User: Which surface of the target does this binder cover? The target is a bacterial GIY-YIG nuclease family protein, and the design is a 94-residue minibinder.

Target sequence: MNNQRKRELKEAYRTSRPPMGVLSFRCVPTGESFLLASRNIPGDTNGVTFKLNSDYHPNRHLLELWRRYGEENFQVEVLEELDYRDESDDPADYKEELEQLRDLCLERDESASLLWK

Starting binder: MSKEDKELYLEFLREMKKAVENDEGKKKSKELAKMWQEVDEKTDHDSGMKLVLVAYGGLMDLLKAAKTSPEEAKEKKEDLLDALDVMIEMVEEN

Expert: It covers two helical patches and nearby loops. Binder helices 2 and 3 lie over the target's Phe50, Lys51 and Tyr56, while helix 4 runs along the target's N-terminal helix, by Lys6, Lys10 and Tyr13. All the structures and binding outcomes here are computed, and none has been measured.

User: With that design as the baseline, would p.Gly57Lys in the binder count as an affinity-maturing change?

Expert: No, predicted affinity stays flat. Gly57 on helix 3 only grazes the target's Asn46, and lysine does no more despite its length and charge. The baseline stays.

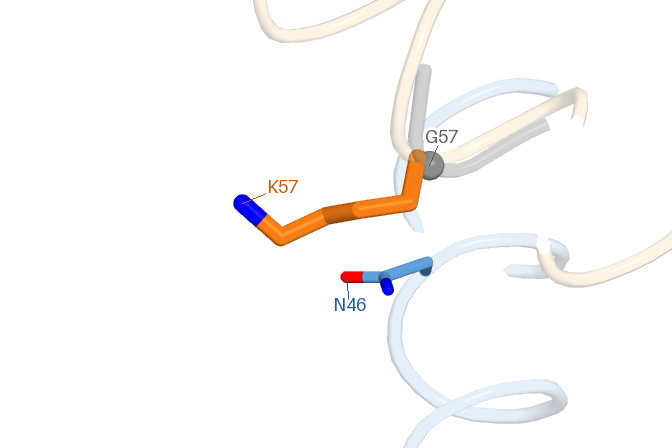
p.Gly57Lys near target Asn46, with the old residue in gray, the new side chain in orange and target residues in blue. These views use one predicted model apiece and draw its polar contacts as dashes; the description keeps to bonds found in a majority of the models.

User: Does p.Glu93Gln disrupt association with the target?

Expert: No, modelled association is unaffected. Glu93 on helix 4 forms a salt bridge with target Lys10, which the neutral glutamine hardly contacts. The bridge seems dispensable, perhaps because binder Glu89 also pairs with that lysine. Ties like this are not carried forward.

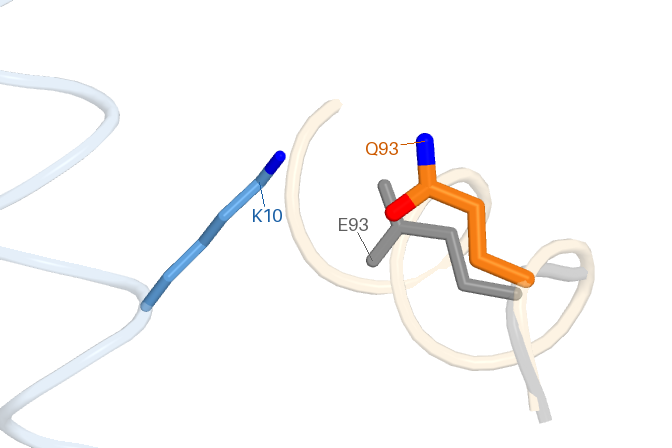
p.Glu93Gln beside target Lys10.

User: What verdict would you give p.Met90Leu?

Expert: Neutral; predicted binding is flat. Both side chains rest against target Lys10 and Tyr13 from helix 4. Leucine also reaches target Arg14, and binder Glu93 gains a salt bridge to that arginine, but these additions bring no clear advantage.

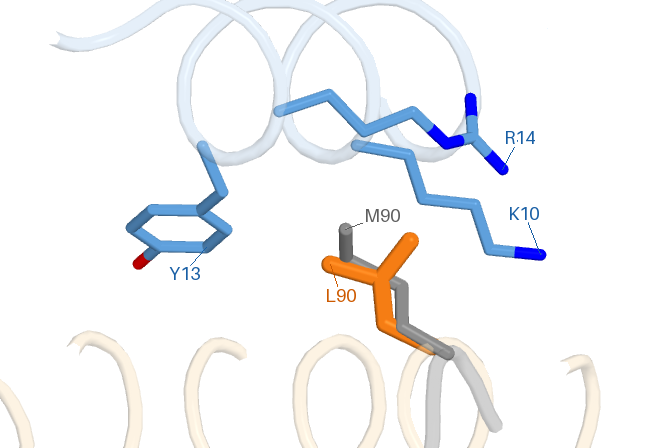
p.Met90Leu with target Lys10, Tyr13 and Arg14.

User: So if I introduce p.Leu51His and p.Gly58Gln, does binding go down?

Expert: No, it is predicted to go up, and this mutant becomes the baseline. Both positions are on helix 3. Histidine lies against target Tyr13 as leucine does, and Gln58 brushes that ring where glycine has no lasting contact. Elsewhere, binder Gln37 gains packing against target Lys51, while binder His45 loses its hold on target Arg39.

Histidine may suit the tyrosine's partly polar ring, or replacing glycine may steady the helix. Neither mutation can be credited alone.

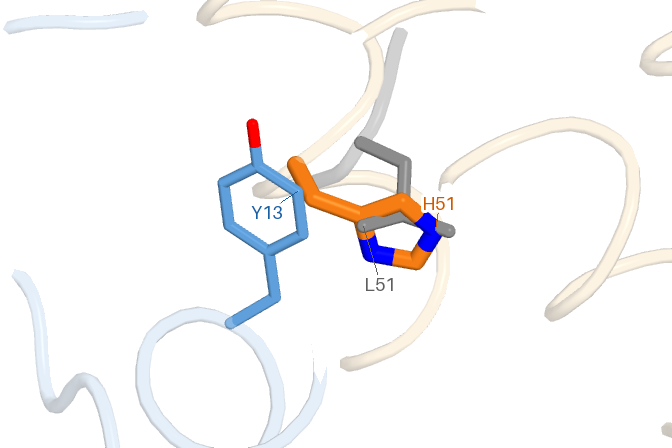
p.Leu51His beside target Tyr13.

User: Quick sanity check on p.Met87Ile with p.Met90Ile: gain, loss, or wash?

Expert: A predicted loss, so both methionines stay on helix 4. Position 87 still meets target Tyr13, and position 90 adds target Arg14 to Lys10 and Tyr13. Those contacts don't explain the drop, though beta-branched isoleucine is less adaptable than methionine and may fit this helix less comfortably.

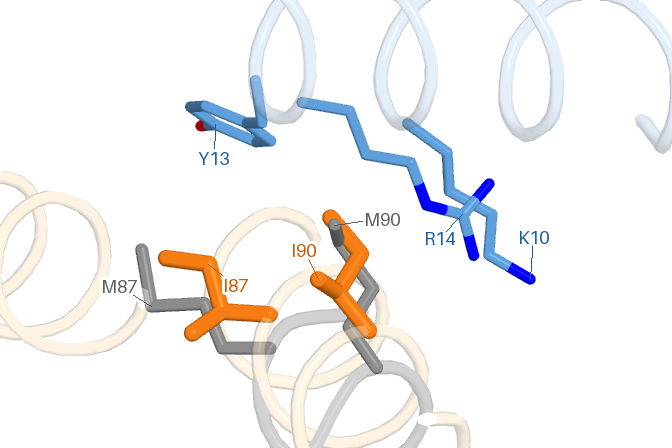
p.Met87Ile and p.Met90Ile with target Lys10, Tyr13 and Arg14.

User: True or false: p.Gln37Asn with p.His45Glu would boost affinity.

Expert: False; computed affinity goes down, and neither is kept. Gln37 on helix 2 hydrogen-bonds to target Lys51 and sits against target Tyr56 and Pro58. Asparagine preserves these contacts and adds a hydrogen bond to that tyrosine. In the binder's loop, Glu45 turns a faint contact with target Arg39 into a salt bridge, while binder Asp44 loses its backbone hydrogen bond to the same arginine. The shorter amide or the altered loop could be responsible.

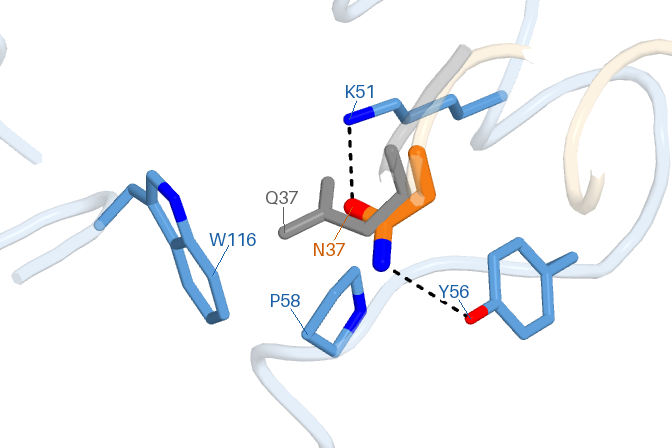
p.Gln37Asn among target Lys51, Tyr56, Pro58 and Trp116.

User: Would p.Trp36Leu plus p.Val54Ser be considered affinity-maturing?

Expert: Yes, the pair matures predicted affinity and joins the baseline. Trp36 on helix 2 only skims target Lys51, whereas leucine settles against both Gly47 and Lys51. Ser54 on helix 3 comes just within reach of target Tyr13, where valine has no stable contact, and binder Lys50 gains a hydrogen bond to that tyrosine's backbone. The smaller leucine may fit the target helix more closely, but its share isn't isolated.

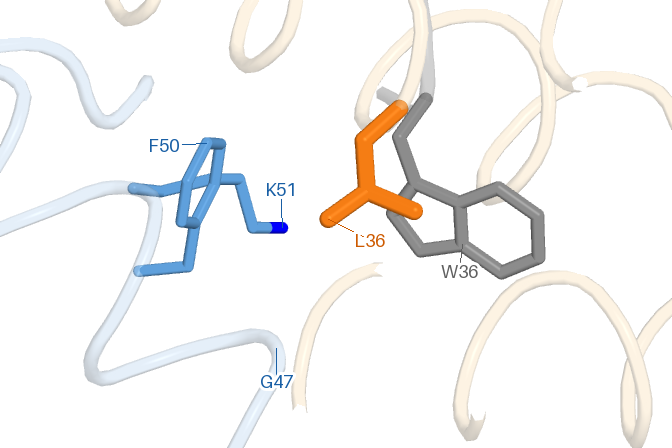
p.Trp36Leu with target Gly47, Phe50 and Lys51.

User: Does p.Leu59Gly disrupt association?

Expert: Yes, modelled association is severely disrupted, so leucine stays. From helix 3 it presses against target Phe50, and glycine leaves no lasting contact. The likely cost is lost hydrophobic cover for that ring, possibly along with a less stable helix.

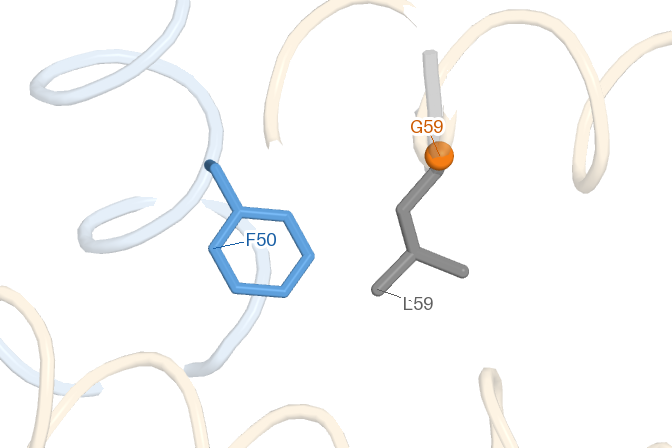
p.Leu59Gly beside target Phe50.

User: What is your verdict on p.Gln37Val with p.Glu41Lys?

Expert: Unfavourable; predicted binding goes down, and the baseline stands. Valine touches target Lys51, Tyr56, Pro58 and Trp116 but cannot make glutamine's hydrogen bond to Lys51. A turn further along helix 2, Lys41 scarcely reaches the target tryptophan that Glu41 rests on. Either loss could matter.

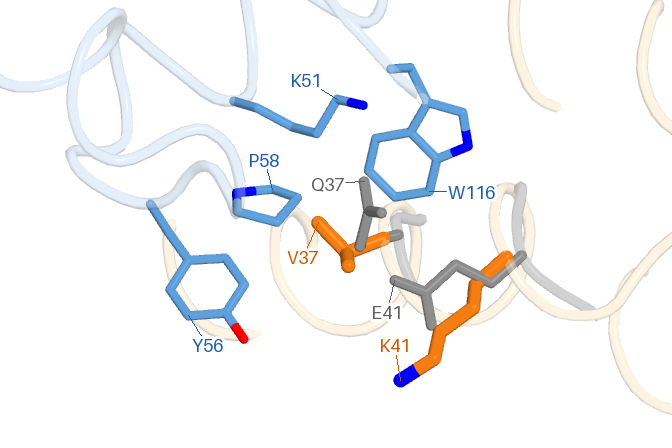
p.Gln37Val and p.Glu41Lys with target Lys51, Tyr56, Pro58 and Trp116.

User: If I introduce p.Gln37Lys alone, does binding go down?

Expert: Yes, it is predicted to drop sharply, so Gln37 stays. Lysine retains contact with target Tyr56 but loses Pro58 and the hydrogen bond to Lys51. The binder shifts, and although some new contacts form, its Lys30 loses a salt bridge to target Asp55, and its Leu32 and Ala33 come off target Phe50. Replacing a hydrogen-bond acceptor with a positive charge near target Lys51 plausibly drives this.

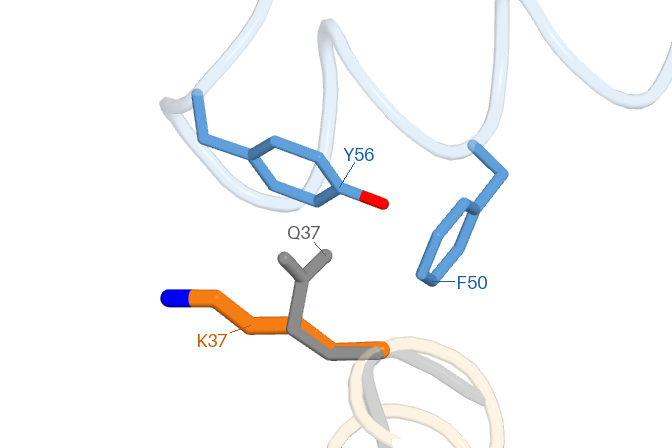
p.Gln37Lys with target Phe50 and Tyr56, the old binder superimposed on the new pose.

User: Quick check on p.Met87Val: gain, loss, or wash?

Expert: A predicted wash. Valine maintains methionine's contact with target Tyr13. Position 87 therefore seems to tolerate beta branching, which hints, without proving it, that the double isoleucine mutant's trouble lies at position 90.

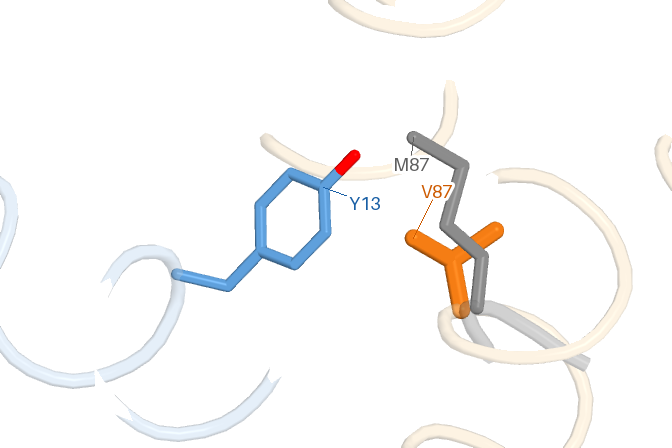
p.Met87Val beside target Tyr13.

User: True or false: p.Glu89Asp would boost affinity.

Expert: False; computed affinity stays level. Glu89 on helix 4 forms salt bridges with target Lys6 and Lys10, while the shorter aspartate reaches only Lys6. Binder Glu93 still pairs with Lys10, which may cushion the change.

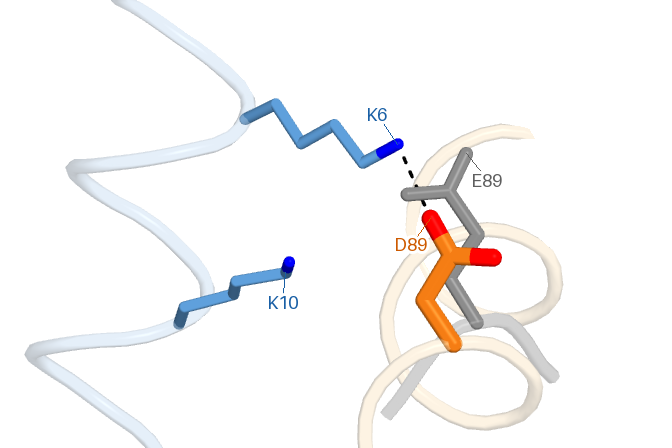
p.Glu89Asp with target Lys6 and Lys10.

User: Would p.Tyr56Val, at the binder's own Tyr56, be affinity-maturing?

Expert: Yes, it matures predicted affinity, and Val56 enters the baseline. Both residues contact target Phe50 from helix 3. Elsewhere, binder Lys50 gains contact with target Pro18, and binder Leu53 loses contact with target Asn40. The contacts offer no clear explanation, though a compact hydrophobic side chain may sit more easily beside the phenylalanine.

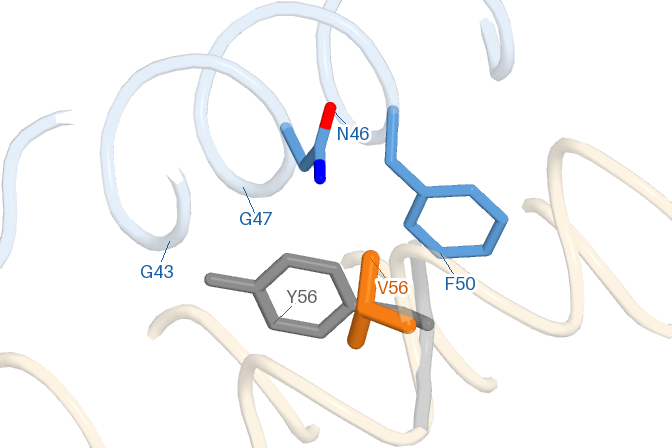
p.Tyr56Val with target Gly43, Asn46, Gly47 and Phe50.

User: Do p.Ser29Ala and p.Glu41Met together disrupt association?

Expert: No, association is expected to be unaffected. On helix 2, position 29 still meets target Phe50 and position 41 still meets target Trp116. Making both less polar brings no evident benefit, so neither is kept.

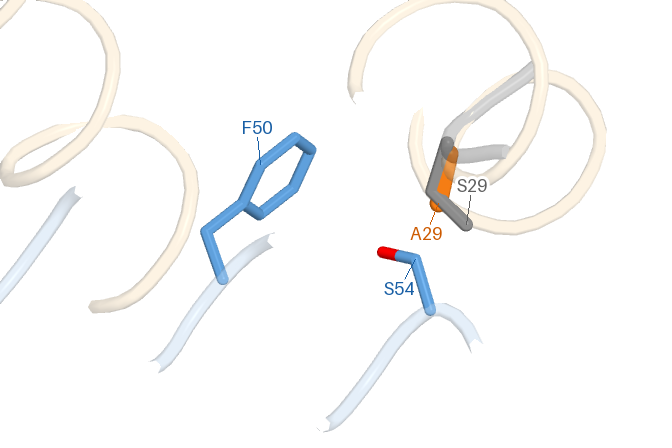
p.Ser29Ala near target Phe50 and Ser54.

User: What verdict would you give p.Lys50Phe with p.Leu53Glu?

Expert: Neutral; modelled binding is flat. On helix 3, phenylalanine gives up lysine's hydrogen bonds to target Ser16 and the Tyr13 backbone, keeps target Pro18, and adds Asn40 and Pro91. Glu53 retains leucine's contact with target Gly43 and hydrogen-bonds to Asn40, but lies near the target's negatively charged Asp44. Gains and costs may cancel.

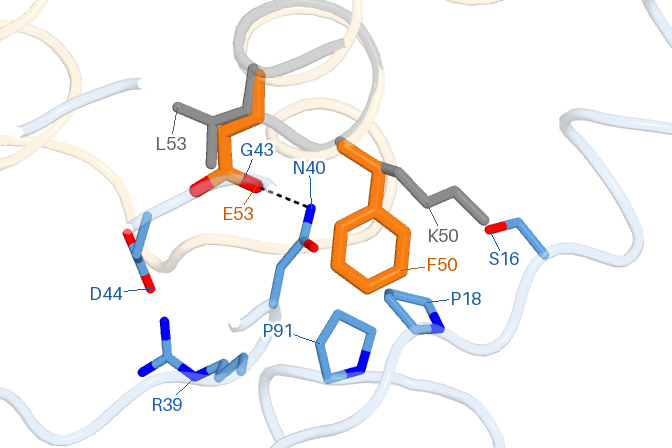
p.Lys50Phe and p.Leu53Glu with target residues including Ser16, Pro18, Asn40, Gly43 and Asp44.

User: So with p.Leu32Ile and p.Asp44Gly, does binding go down?

Expert: No, it is predicted to hold steady. Isoleucine on helix 2 takes over leucine's contact with target Phe50. In the binder's loop, Gly44 makes a backbone hydrogen bond to target Arg39, which aspartate only grazes in this baseline. That isn't enough to carry the pair forward.

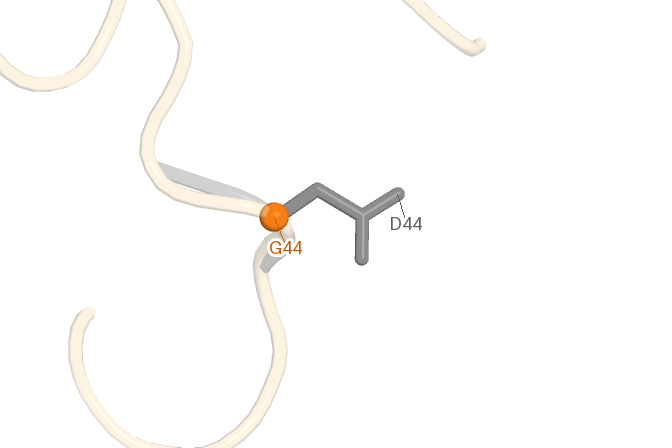
p.Asp44Gly, with no target residue close enough to be drawn.

User: Sanity check on p.Gln37Trp with p.Ala83Tyr: gain, loss, or wash?

Expert: A predicted loss, so neither is adopted. Tryptophan keeps contact with target Tyr56 and Pro58 but lacks the hydrogen bond to Lys51. On helix 4, Tyr83 leans on target Leu9, whereas alanine just brushes Tyr13. Binder Leu36 and Glu41 also lose their packing against target Lys51 and Trp116, respectively. Losing glutamine is a plausible cause, although Tyr83 may contribute.

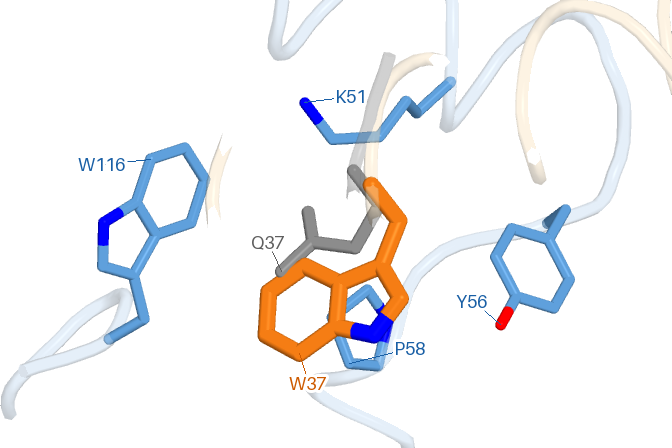
p.Gln37Trp among target Lys51, Tyr56, Pro58 and Trp116.

User: True or false: p.Asp40Phe with p.Gln58Met would boost affinity.

Expert: False; expected affinity stays level. On helix 2, Phe40 trades aspartate's salt bridge with target Lys51 for packing against the target's Leu36 and Trp116, which may compensate. Met58 loses glutamine's faint contact with target Tyr13.

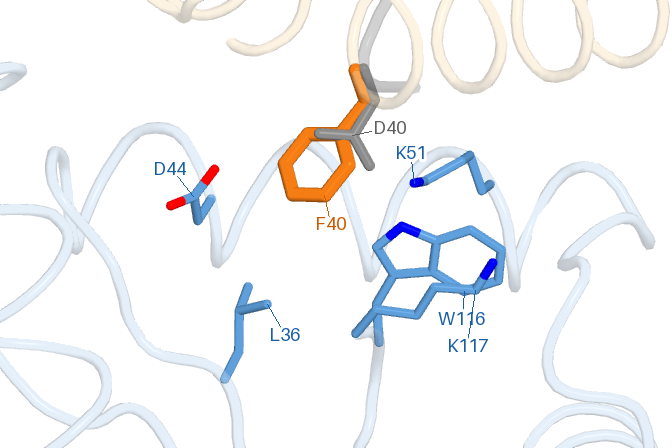
p.Asp40Phe with target Leu36, Asp44, Lys51, Trp116 and Lys117.

User: Would p.Glu41Val with p.Leu59Phe count as affinity-maturing?

Expert: No, predicted affinity stays flat. Valine largely loses glutamate's contact with target Trp116. Phe59 covers target Phe50 as leucine does, although binder Ser29 comes off that ring. Set beside the glycine mutant, this suggests position 59 needs hydrophobic bulk but accepts more than one shape.

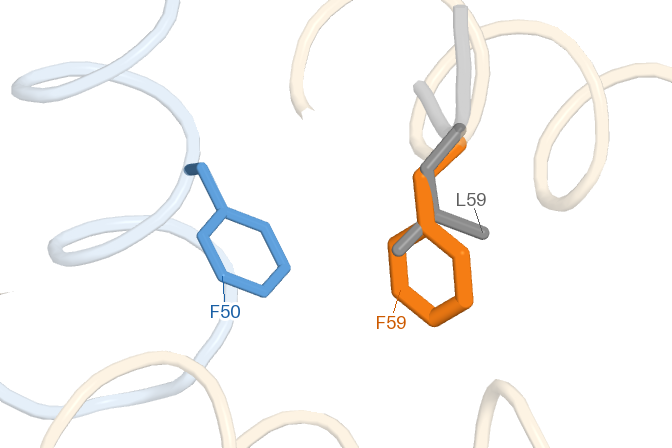
p.Leu59Phe beside target Phe50.

User: Which design comes out best overall?

Expert: The baseline carrying p.Trp36Leu, p.Leu51His, p.Val54Ser, p.Tyr56Val and p.Gly58Gln. It is predicted to bind far better than the starting design, and its interface is modelled with confidence.

Final binder: MSKEDKELYLEFLREMKKAVENDEGKKKSKELAKMLQEVDEKTDHDSGMKHVLSAVGQLMDLLKAAKTSPEEAKEKKEDLLDALDVMIEMVEEN

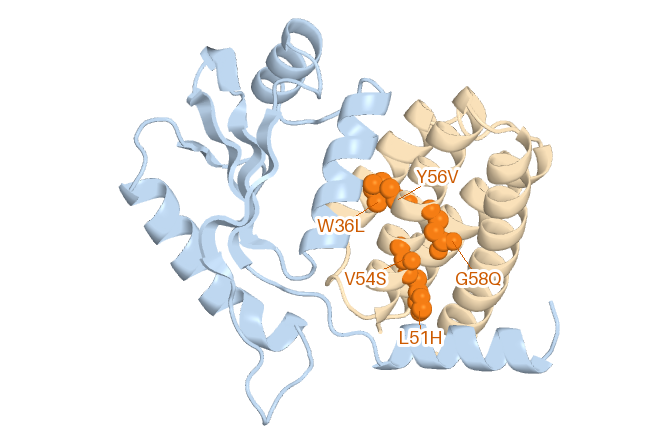
The whole final complex, with the target in pale blue, the binder in pale orange and side chains that differ from the start as orange spheres.

User: What does this target want from a binder?

Expert: The predictions favour hydrophobic cover for target Phe50, with a substantial side chain such as leucine at binder position 59 and valine over tyrosine at 56, alongside Leu32, Ala33 and Met60. Beside target Lys51 they favour binder Gln37, probably for its combination of reach and neutral hydrogen bonding. Every mutant replacing it fares worse, though only lysine is tested alone. Binder Leu36 with Ser54, and His51 with Gln58, are favoured as pairs.

Along the target's N-terminal helix, the modelled interface places hydrophobic binder residues 86, 87 and 90 against Tyr13, and acidic residues 89 and 93 by the target's lysines. Conservative single changes are tolerated at 87, 89, 90 and 93.

The predictions argue most strongly against lysine at binder position 37 and glycine at 59, and also against isoleucine at both 87 and 90. They favour preserving the fit around target Phe50 and Lys51 over simply adding contacts elsewhere.